Fitting a nanobody to a mixed polar and nonpolar site on a DUF6968 protein

A surface that mixes exposed backbone, nonpolar patches and charged side chains poses a chemical problem: a binder must cover the greasy parts while leaving no buried polar group without a partner. The DUF6968 family protein from Methylobacterium offers such a site, spread across strands, loops and a helical stretch. The binder here is a nanobody, and all effects on binding are inferred from computed models of the complex, so neither structures nor outcomes are measured.

Target sequence: MVIGVRVLTIRAPDGDVPVPVRLRAPEYADGHWICRYTIDWPEQPRDSFGAGADALQALHMAMQKIGLDLHVSAAHKAGA

Starting nanobody: QVQLVESGGGLVQAGGSLRLSCAASGFTGDIDYMAWYRQAPGKEREWVAAINGFDGSTKYADSVKGRFTISRDNAKNTVYLQMNSLKPEDTAVYYCYVTTYDQYWGQGTQVTVSA

In silico complex, binder last:
Amino acid sequence: MVIGVRVLTIRAPDGDVPVPVRLRAPEYADGHWICRYTIDWPEQPRDSFGAGADALQALHMAMQKIGLDLHVSAAHKAGA
Amino acid sequence: QVQLVESGGGLVQAGGSLRLSCAASGFTGDIDYMAWYRQAPGKEREWVAAINGFDGSTKYADSVKGRFTISRDNAKNTVYLQMNSLKPEDTAVYYCYVTTYDQYWGQGTQVTVSA
Repeated sequence: MVIGVRVLTIRAPDGDVPVPVRLRAPEYADGHWICRYTIDWPEQPRDSFGAGADALQALHMAMQKIGLDLHVSAAHKAGA
Repeated sequence: QVQLVESGGGLVQAGGSLRLSCAASGFTGDIDYMAWYRQAPGKEREWVAAINGFDGSTKYADSVKGRFTISRDNAKNTVYLQMNSLKPEDTAVYYCYVTTYDQYWGQGTQVTVSA
């Protein structure tokens, strides 16, 4: 179940390209909690998760990973 | 870069014991979760036991509870699985699994329990 959506915008010569970021509800499996997320990059979608000892910790880790993924992408686009 | 090296598998009679080790190296950052999974021939991989990296708590699959003990040596970044009272149905390839920013699997170590 998706519990949160944030739509980013990439500016391109042919117009803006939307990039949805979706966060799913934390789920328990295999002795821990996981909170899955996706980032729909045009070239290569990202599908990953945060892990934790409880649902809030998993959610927190997923949000931190989303932040890291977005930061890495921004540095890549800057063309360093 | 990141490597998981499993050891300790082998052939043992029912009722016997084995201790599996998984040495983890090359990580940058904290380990969130360390676990053992196993896969018997013709079956899907199943979870066995885990240690949560945040609080050190342990969890076990019902099929091994009371017989298997997972533990961690923080100084060596090594996780262990002590397997006691082994049964033929414990026969499988045992895999170490670790998550950080990414997830990693070991190569597996064979455990064979003869009747």

Residues are numbered sequentially along each chain, without an antibody numbering scheme. Each round is compared with the parent, meaning the best design so far.

Round 1 makes Y33L + A50V + T99K + Q103N, and is predicted to strengthen binding. In CDR1, Leu33 gives up the tyrosine's hydrogen bond to the backbone of target Asp30, keeps its contact with His32 and adds Ala51. In CDR2, Val50 rests against target Gly31, where alanine only grazed Asp30. In CDR3, Lys99 reaches much further than threonine, lying along target Phe49 and hydrogen bonding to its backbone, while Asn103 meets Phe49 as glutamine did. Binder Asp32 also gains a hydrogen bond to the backbone of target Ala51. Closer coverage of the strands may explain the gain, though no single substitution can be credited. All four are carried forward.

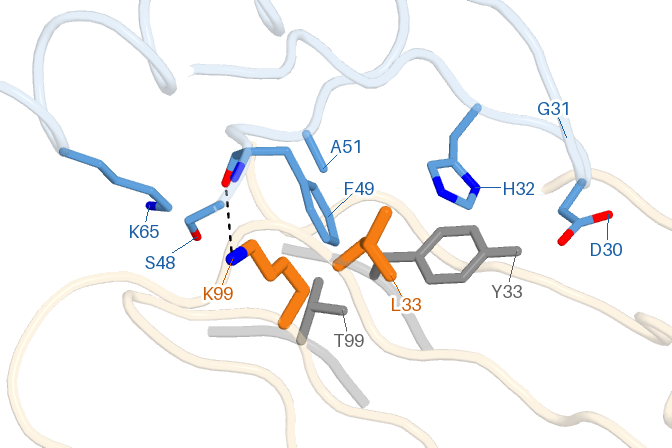
Y33L and T99K near target Asp30, His32, Phe49 and Ala51, with old side chains in gray, new ones in orange and target residues in blue. In every panel, a dashed line is a polar contact in that particular model; some don't hold up in repeat predictions, and the text doesn't count them.

Round 2 tries V50H, and predicted affinity is much lower. The parent's Val50 sits against target Gly31, whereas the histidine variant yields no reliable model of the complex. A bulky, polar ring plausibly cannot fit so near the target's loop, and valine stays.

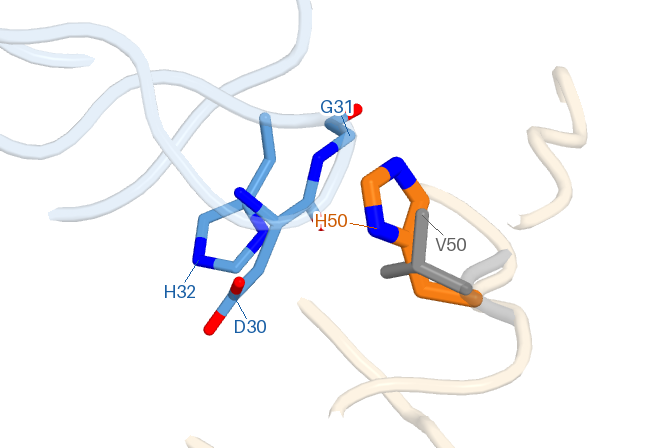
V50H overlaid on the parent's pose, beside target Asp30, Gly31 and His32.

In round 3, N52F is computed to be favorable. Asn52 in CDR2 touched target Ala53 and hydrogen bonded to Gln57. Phenylalanine forfeits that bond but spreads across target His32, Gly52 and Ala53, while binder Val50 eases away from Gly31. Glycine and alanine leave a shallow surface that a flat, nonpolar ring can cover, which seems worth more than the lost bond. Phe52 joins the parent.

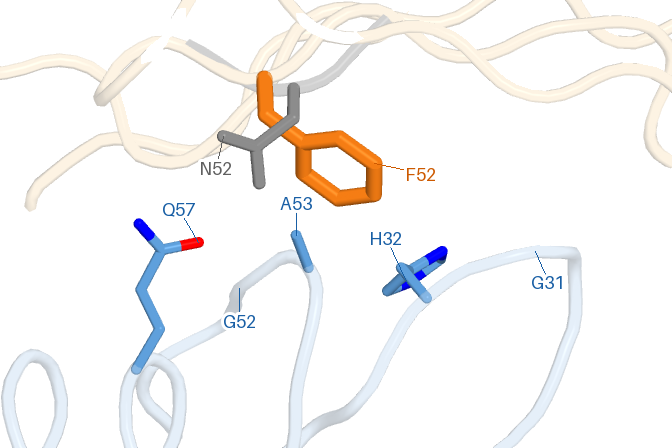
N52F with target His32, Gly52, Ala53 and Gln57.

Round 4, G29S, brings a large predicted loss. Neither residue at this CDR1 position makes lasting contact with the target, yet nearby binder Asp32 loses its hydrogen bond to target Ala51 and its packing against Ala51 and Met61. Glycine can adopt backbone angles that strain other residues, so it may let the loop present Asp32 properly. Gly29 is retained.

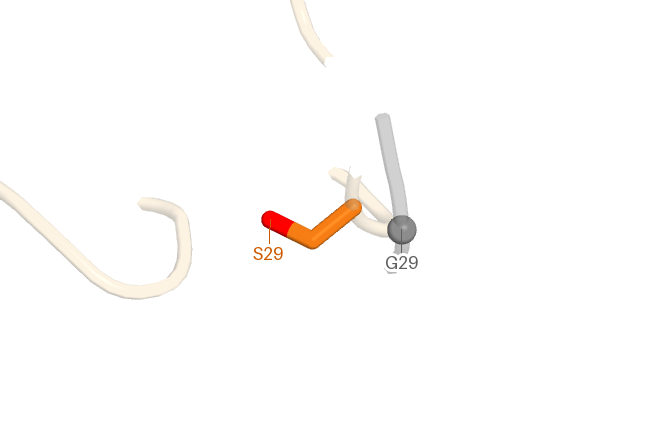
G29S, with no target residue close enough to be drawn.

G53D, in round 5, is predicted to impair binding severely. Binder Gly53 has no persistent target contact, and the aspartate variant cannot be placed on the target with confidence. The contacts do not explain this, although a side chain here might distort the CDR2 turn next to Phe52. The parent is unchanged.

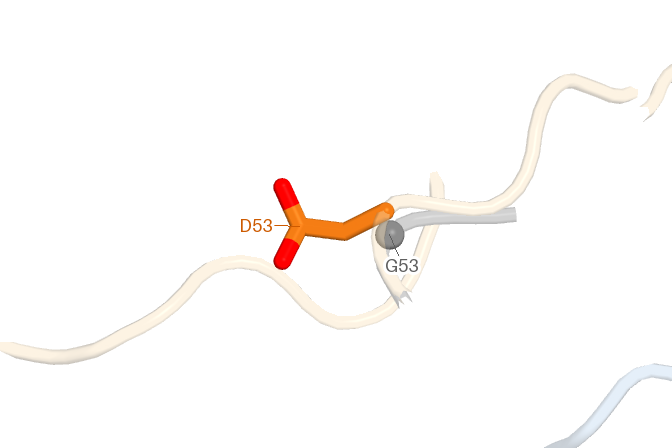
G53D, shown without target residues because none lies near enough.

Round 6 tests Y101L, which is computed to be strongly unfavorable. In the parent, Tyr101 of CDR3 lies against target Arg46, Leu68 and Asp69, hydrogen bonds to Asp69 and uses its own backbone to bond with Arg46. With leucine, no dependable binding pose emerges. Tyrosine's broad ring and polar tip probably suit this partly charged patch in a way that a shorter, purely aliphatic side chain cannot, and it is kept.

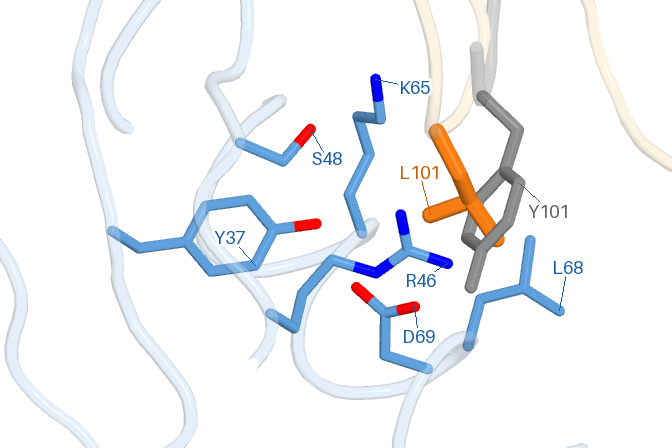
Y101L among target Arg46, Lys65, Leu68 and Asp69.

With D102Q in round 7, predicted affinity falls sharply. Binder Asp102 forms a salt bridge with target Arg46, while glutamine only brushes that arginine. An amide can still accept hydrogen bonds, but it has no charge to pair with the guanidinium group. The lost ion pair is the likely cause, so Asp102 remains.

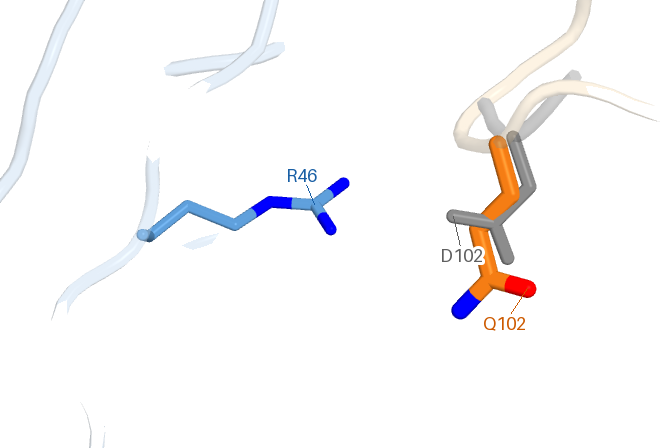
D102Q next to target Arg46.

Round 8 introduces D32N and is predicted to weaken binding greatly. Binder Asp32 hydrogen bonds to the backbone of target Ala51, contacts Ala51 and Met61, and forms a salt bridge with Lys65. The asparagine variant has no convincing pose. Because the two side chains are nearly the same size, the result points to the negative charge as important, and aspartate stays.

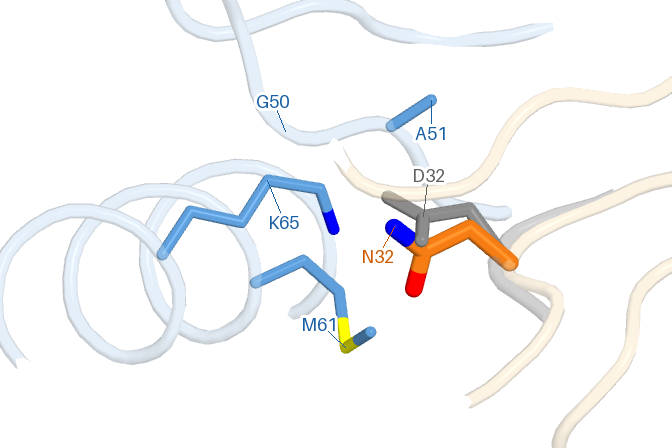
D32N superimposed on the parent's pose, with target Gly50, Ala51, Met61 and Lys65.

In round 9, V50G gives a predicted loss. Val50 by now only skims target Gly31, and glycine makes no regular contact, but the surrounding interface shifts. Binder Trp47 gains contact with target His32, Phe54 reaches His60, and Asp55 hydrogen bonds to Gln57. Meanwhile, binder Leu33 leaves target Ala51, Lys59 leaves Gly31, and Tyr37 loses its hydrogen bond to Asp30. Valine may serve as a spacer that supports its neighbors, with glycine too small and histidine too large. It is retained.

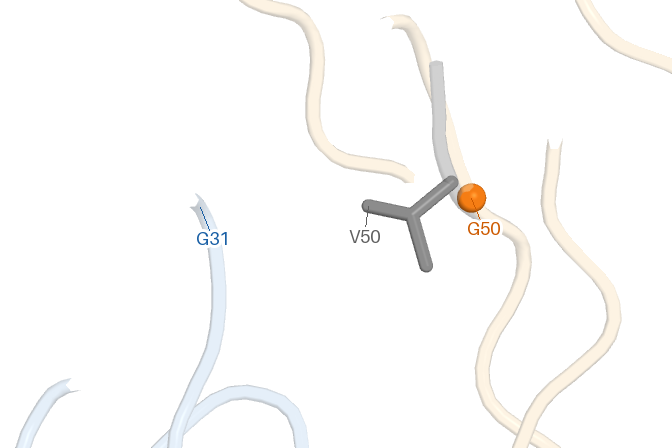
V50G beside target Gly31.

Round 10 makes Y97N, which is predicted to improve binding. Tyr97, at the base of CDR3, only grazed target Phe49, and asparagine has no stable target contact. Binder Lys99 trades its hydrogen bond with the Phe49 backbone for contact with target His32 and Ile34, and binder Lys59 gains a hydrogen bond to the backbone of Ala53. Binder Asp32 loses contact with Met61, and Tyr101 loses its backbone bond to Arg46. The benefit appears indirect, perhaps because removing the ring lets CDR3 settle differently. Asn97 enters the parent.

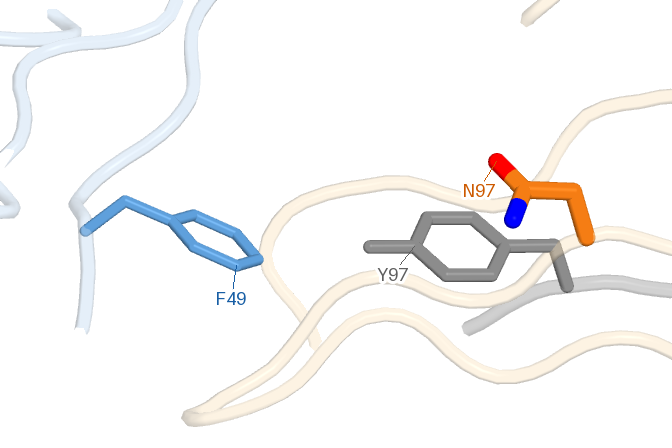
Y97N near target Phe49.

D32L, in round 11, is computed to be highly unfavorable. Leucine touches target Met61 but can make neither the aspartate's hydrogen bond to Ala51 nor its salt bridge with Lys65. Binder Val50 and Tyr101 pick up interactions, while Leu33 loses contact with Ala51, and Lys59 and Thr100 lose hydrogen bonds. Nonpolar contact with methionine appears a poor substitute for the carboxylate's pairings, and Asp32 is kept.

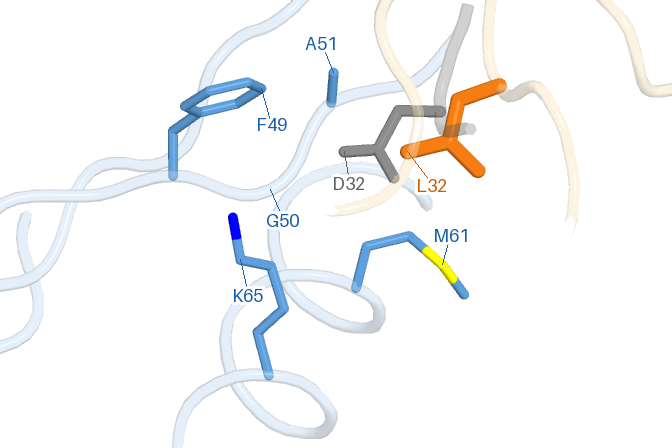
D32L with target Ala51, Met61 and Lys65.

Round 12 tries K99R, and predicted affinity is far lower. Binder Lys99 nestles against target His32, Ile34 and Phe49. Arginine keeps the Ile34 and Phe49 contacts and replaces packing against His32 with a hydrogen bond. These contacts hardly account for so large a drop, but the wide guanidinium group may fit less well than lysine's slender chain. Lysine remains despite the shared charge.

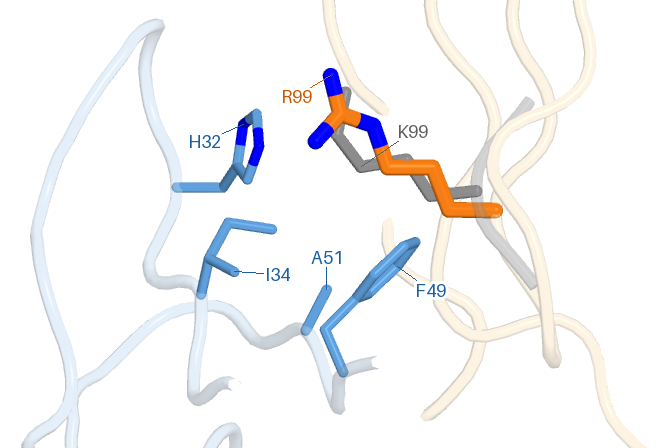
K99R against target His32, Ile34, Phe49 and Ala51.

In round 13, F52Y is predicted to weaken binding substantially. Tyrosine covers target His32, Gly52 and Ala53 as phenylalanine does and adds a hydrogen bond to the backbone of Gly31, while binder Lys59 loses its contact with that glycine. The hydroxyl may crowd the site or cost more to strip of water than its bond repays. A new hydrogen bond need not be a net gain, and Phe52 stays.

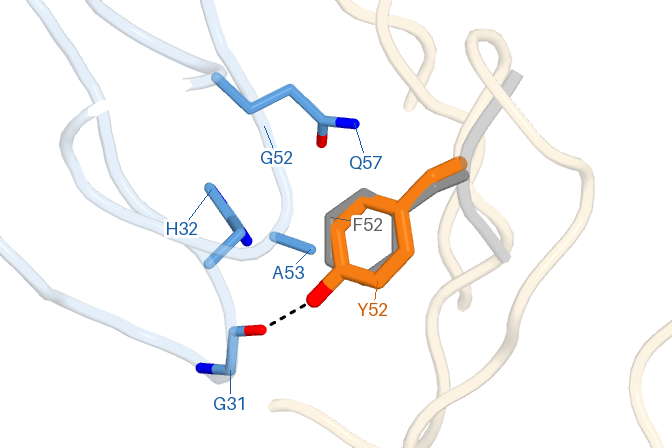
F52Y with target Gly31, His32, Gly52 and Ala53.

Round 14 combines F54L + T100F for a predicted gain. In CDR2, Leu54 keeps the phenylalanine's contact with target Gln57 but no longer reaches Ala53. In CDR3, Phe100 preserves the threonine's hydrogen bond to target Lys65, which is made through the binder's backbone and so needs no particular side chain. Binder Asn103 draws back from target Phe49. The contacts offer no clear reason for the improvement, and neither substitution is tested alone. Both are carried forward.

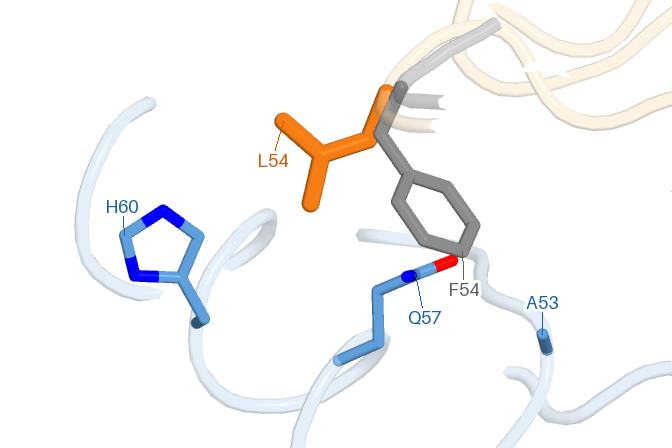
F54L near target Ala53, Gln57 and His60.

Round 15, D32Y, is predicted to impair binding heavily. The ring lies against target Ala51, Met61 and Lys65, but the hydrogen bond to Ala51 and the salt bridge vanish. Binder Val50, Tyr101 and Asn103 gain interactions, while Leu54 leaves target Gln57, and Lys59 and Phe100 lose hydrogen bonds. Amide, aliphatic and aromatic replacements all fare much worse, which suggests that this position needs its negative charge. The parent keeps Asp32.

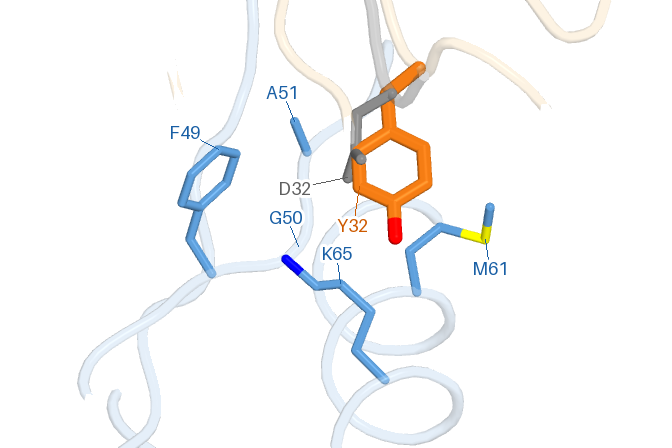
D32Y among target Ala51, Met61 and Lys65.

Round 16 applies V50A + F52N + L54F + N103Q, and predicted affinity drops steeply. Each substitution restores a starting residue. Ala50 grazes target Asp30 instead of Gly31, Phe54 touches Gln57 as leucine did, and Gln103 regains contact with Phe49. Asn52 recovers its hydrogen bond to Gln57 but uncovers target His32, Gly52 and Ala53, and binder Lys59 loses its bond to Ala53. Losing the ring at position 52 probably contributes, given round 3, though the four effects cannot be separated here. None is adopted.

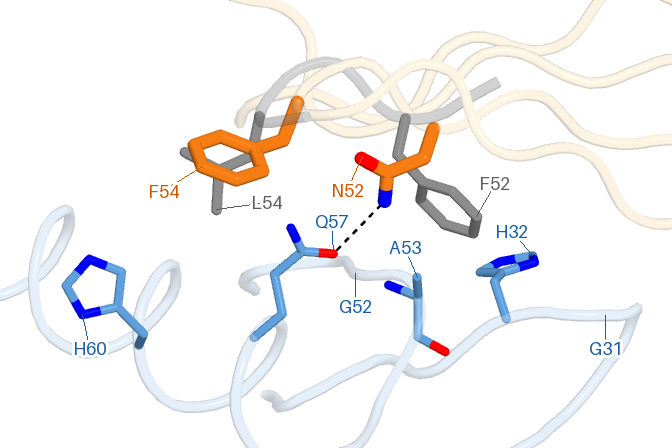
F52N and L54F with target His32, Gly52, Ala53 and Gln57.

The best design overall is the one from round 14, carrying Y33L + A50V + N52F + F54L + Y97N + T99K + T100F + Q103N. Its predicted affinity is much higher than that of the starting nanobody, and its interface is modelled with confidence.

Final nanobody: QVQLVESGGGLVQAGGSLRLSCAASGFTGDIDLMAWYRQAPGKEREWVAVIFGLDGSTKYADSVKGRFTISRDNAKNTVYLQMNSLKPEDTAVYYCNVKFYDNYWGQGTQVTVSA

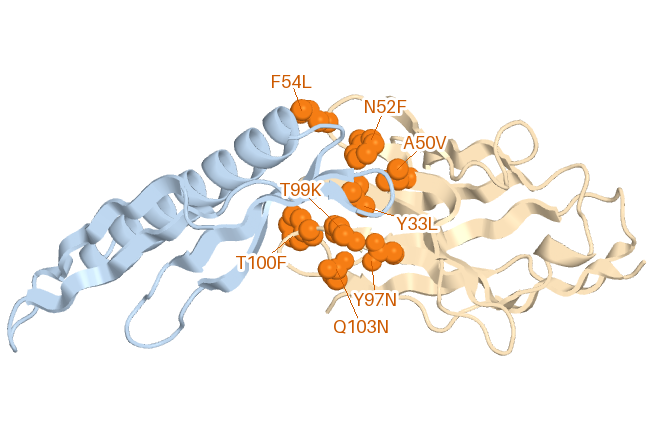
The whole final complex, with the target in pale blue, the binder in pale orange and side chains that differ from the start as orange spheres.

For this target, the predictions favor a binder that pairs acidic side chains with the site's positive charges: Asp32 for target Lys65 and the Ala51 backbone, and Asp102, which bridges to target Arg46 in an earlier parent. They favor phenylalanine at binder position 52 over target His32, Gly52 and Ala53, lysine at 99 along target His32, Ile34 and Phe49, and tyrosine at 101 beside target Arg46. Around these, binder Tyr37, Trp47 and Lys59 hold the target's Asp30 and Gly31 loop, Leu33 meets His32, Leu54 and Asp55 meet Gln57, and the backbone of Phe100 bonds to Lys65.

Positions with little direct contact count too, with the models preferring glycine at 29 and 53, valine at 50 and asparagine over tyrosine at 97. The predictions argue against neutralizing either key aspartate, adding side chains to those glycines, placing histidine or glycine at 50, or replacing Tyr101 with leucine. They also disfavor tyrosine at 52 and arginine at 99, even though each offers a new hydrogen bond.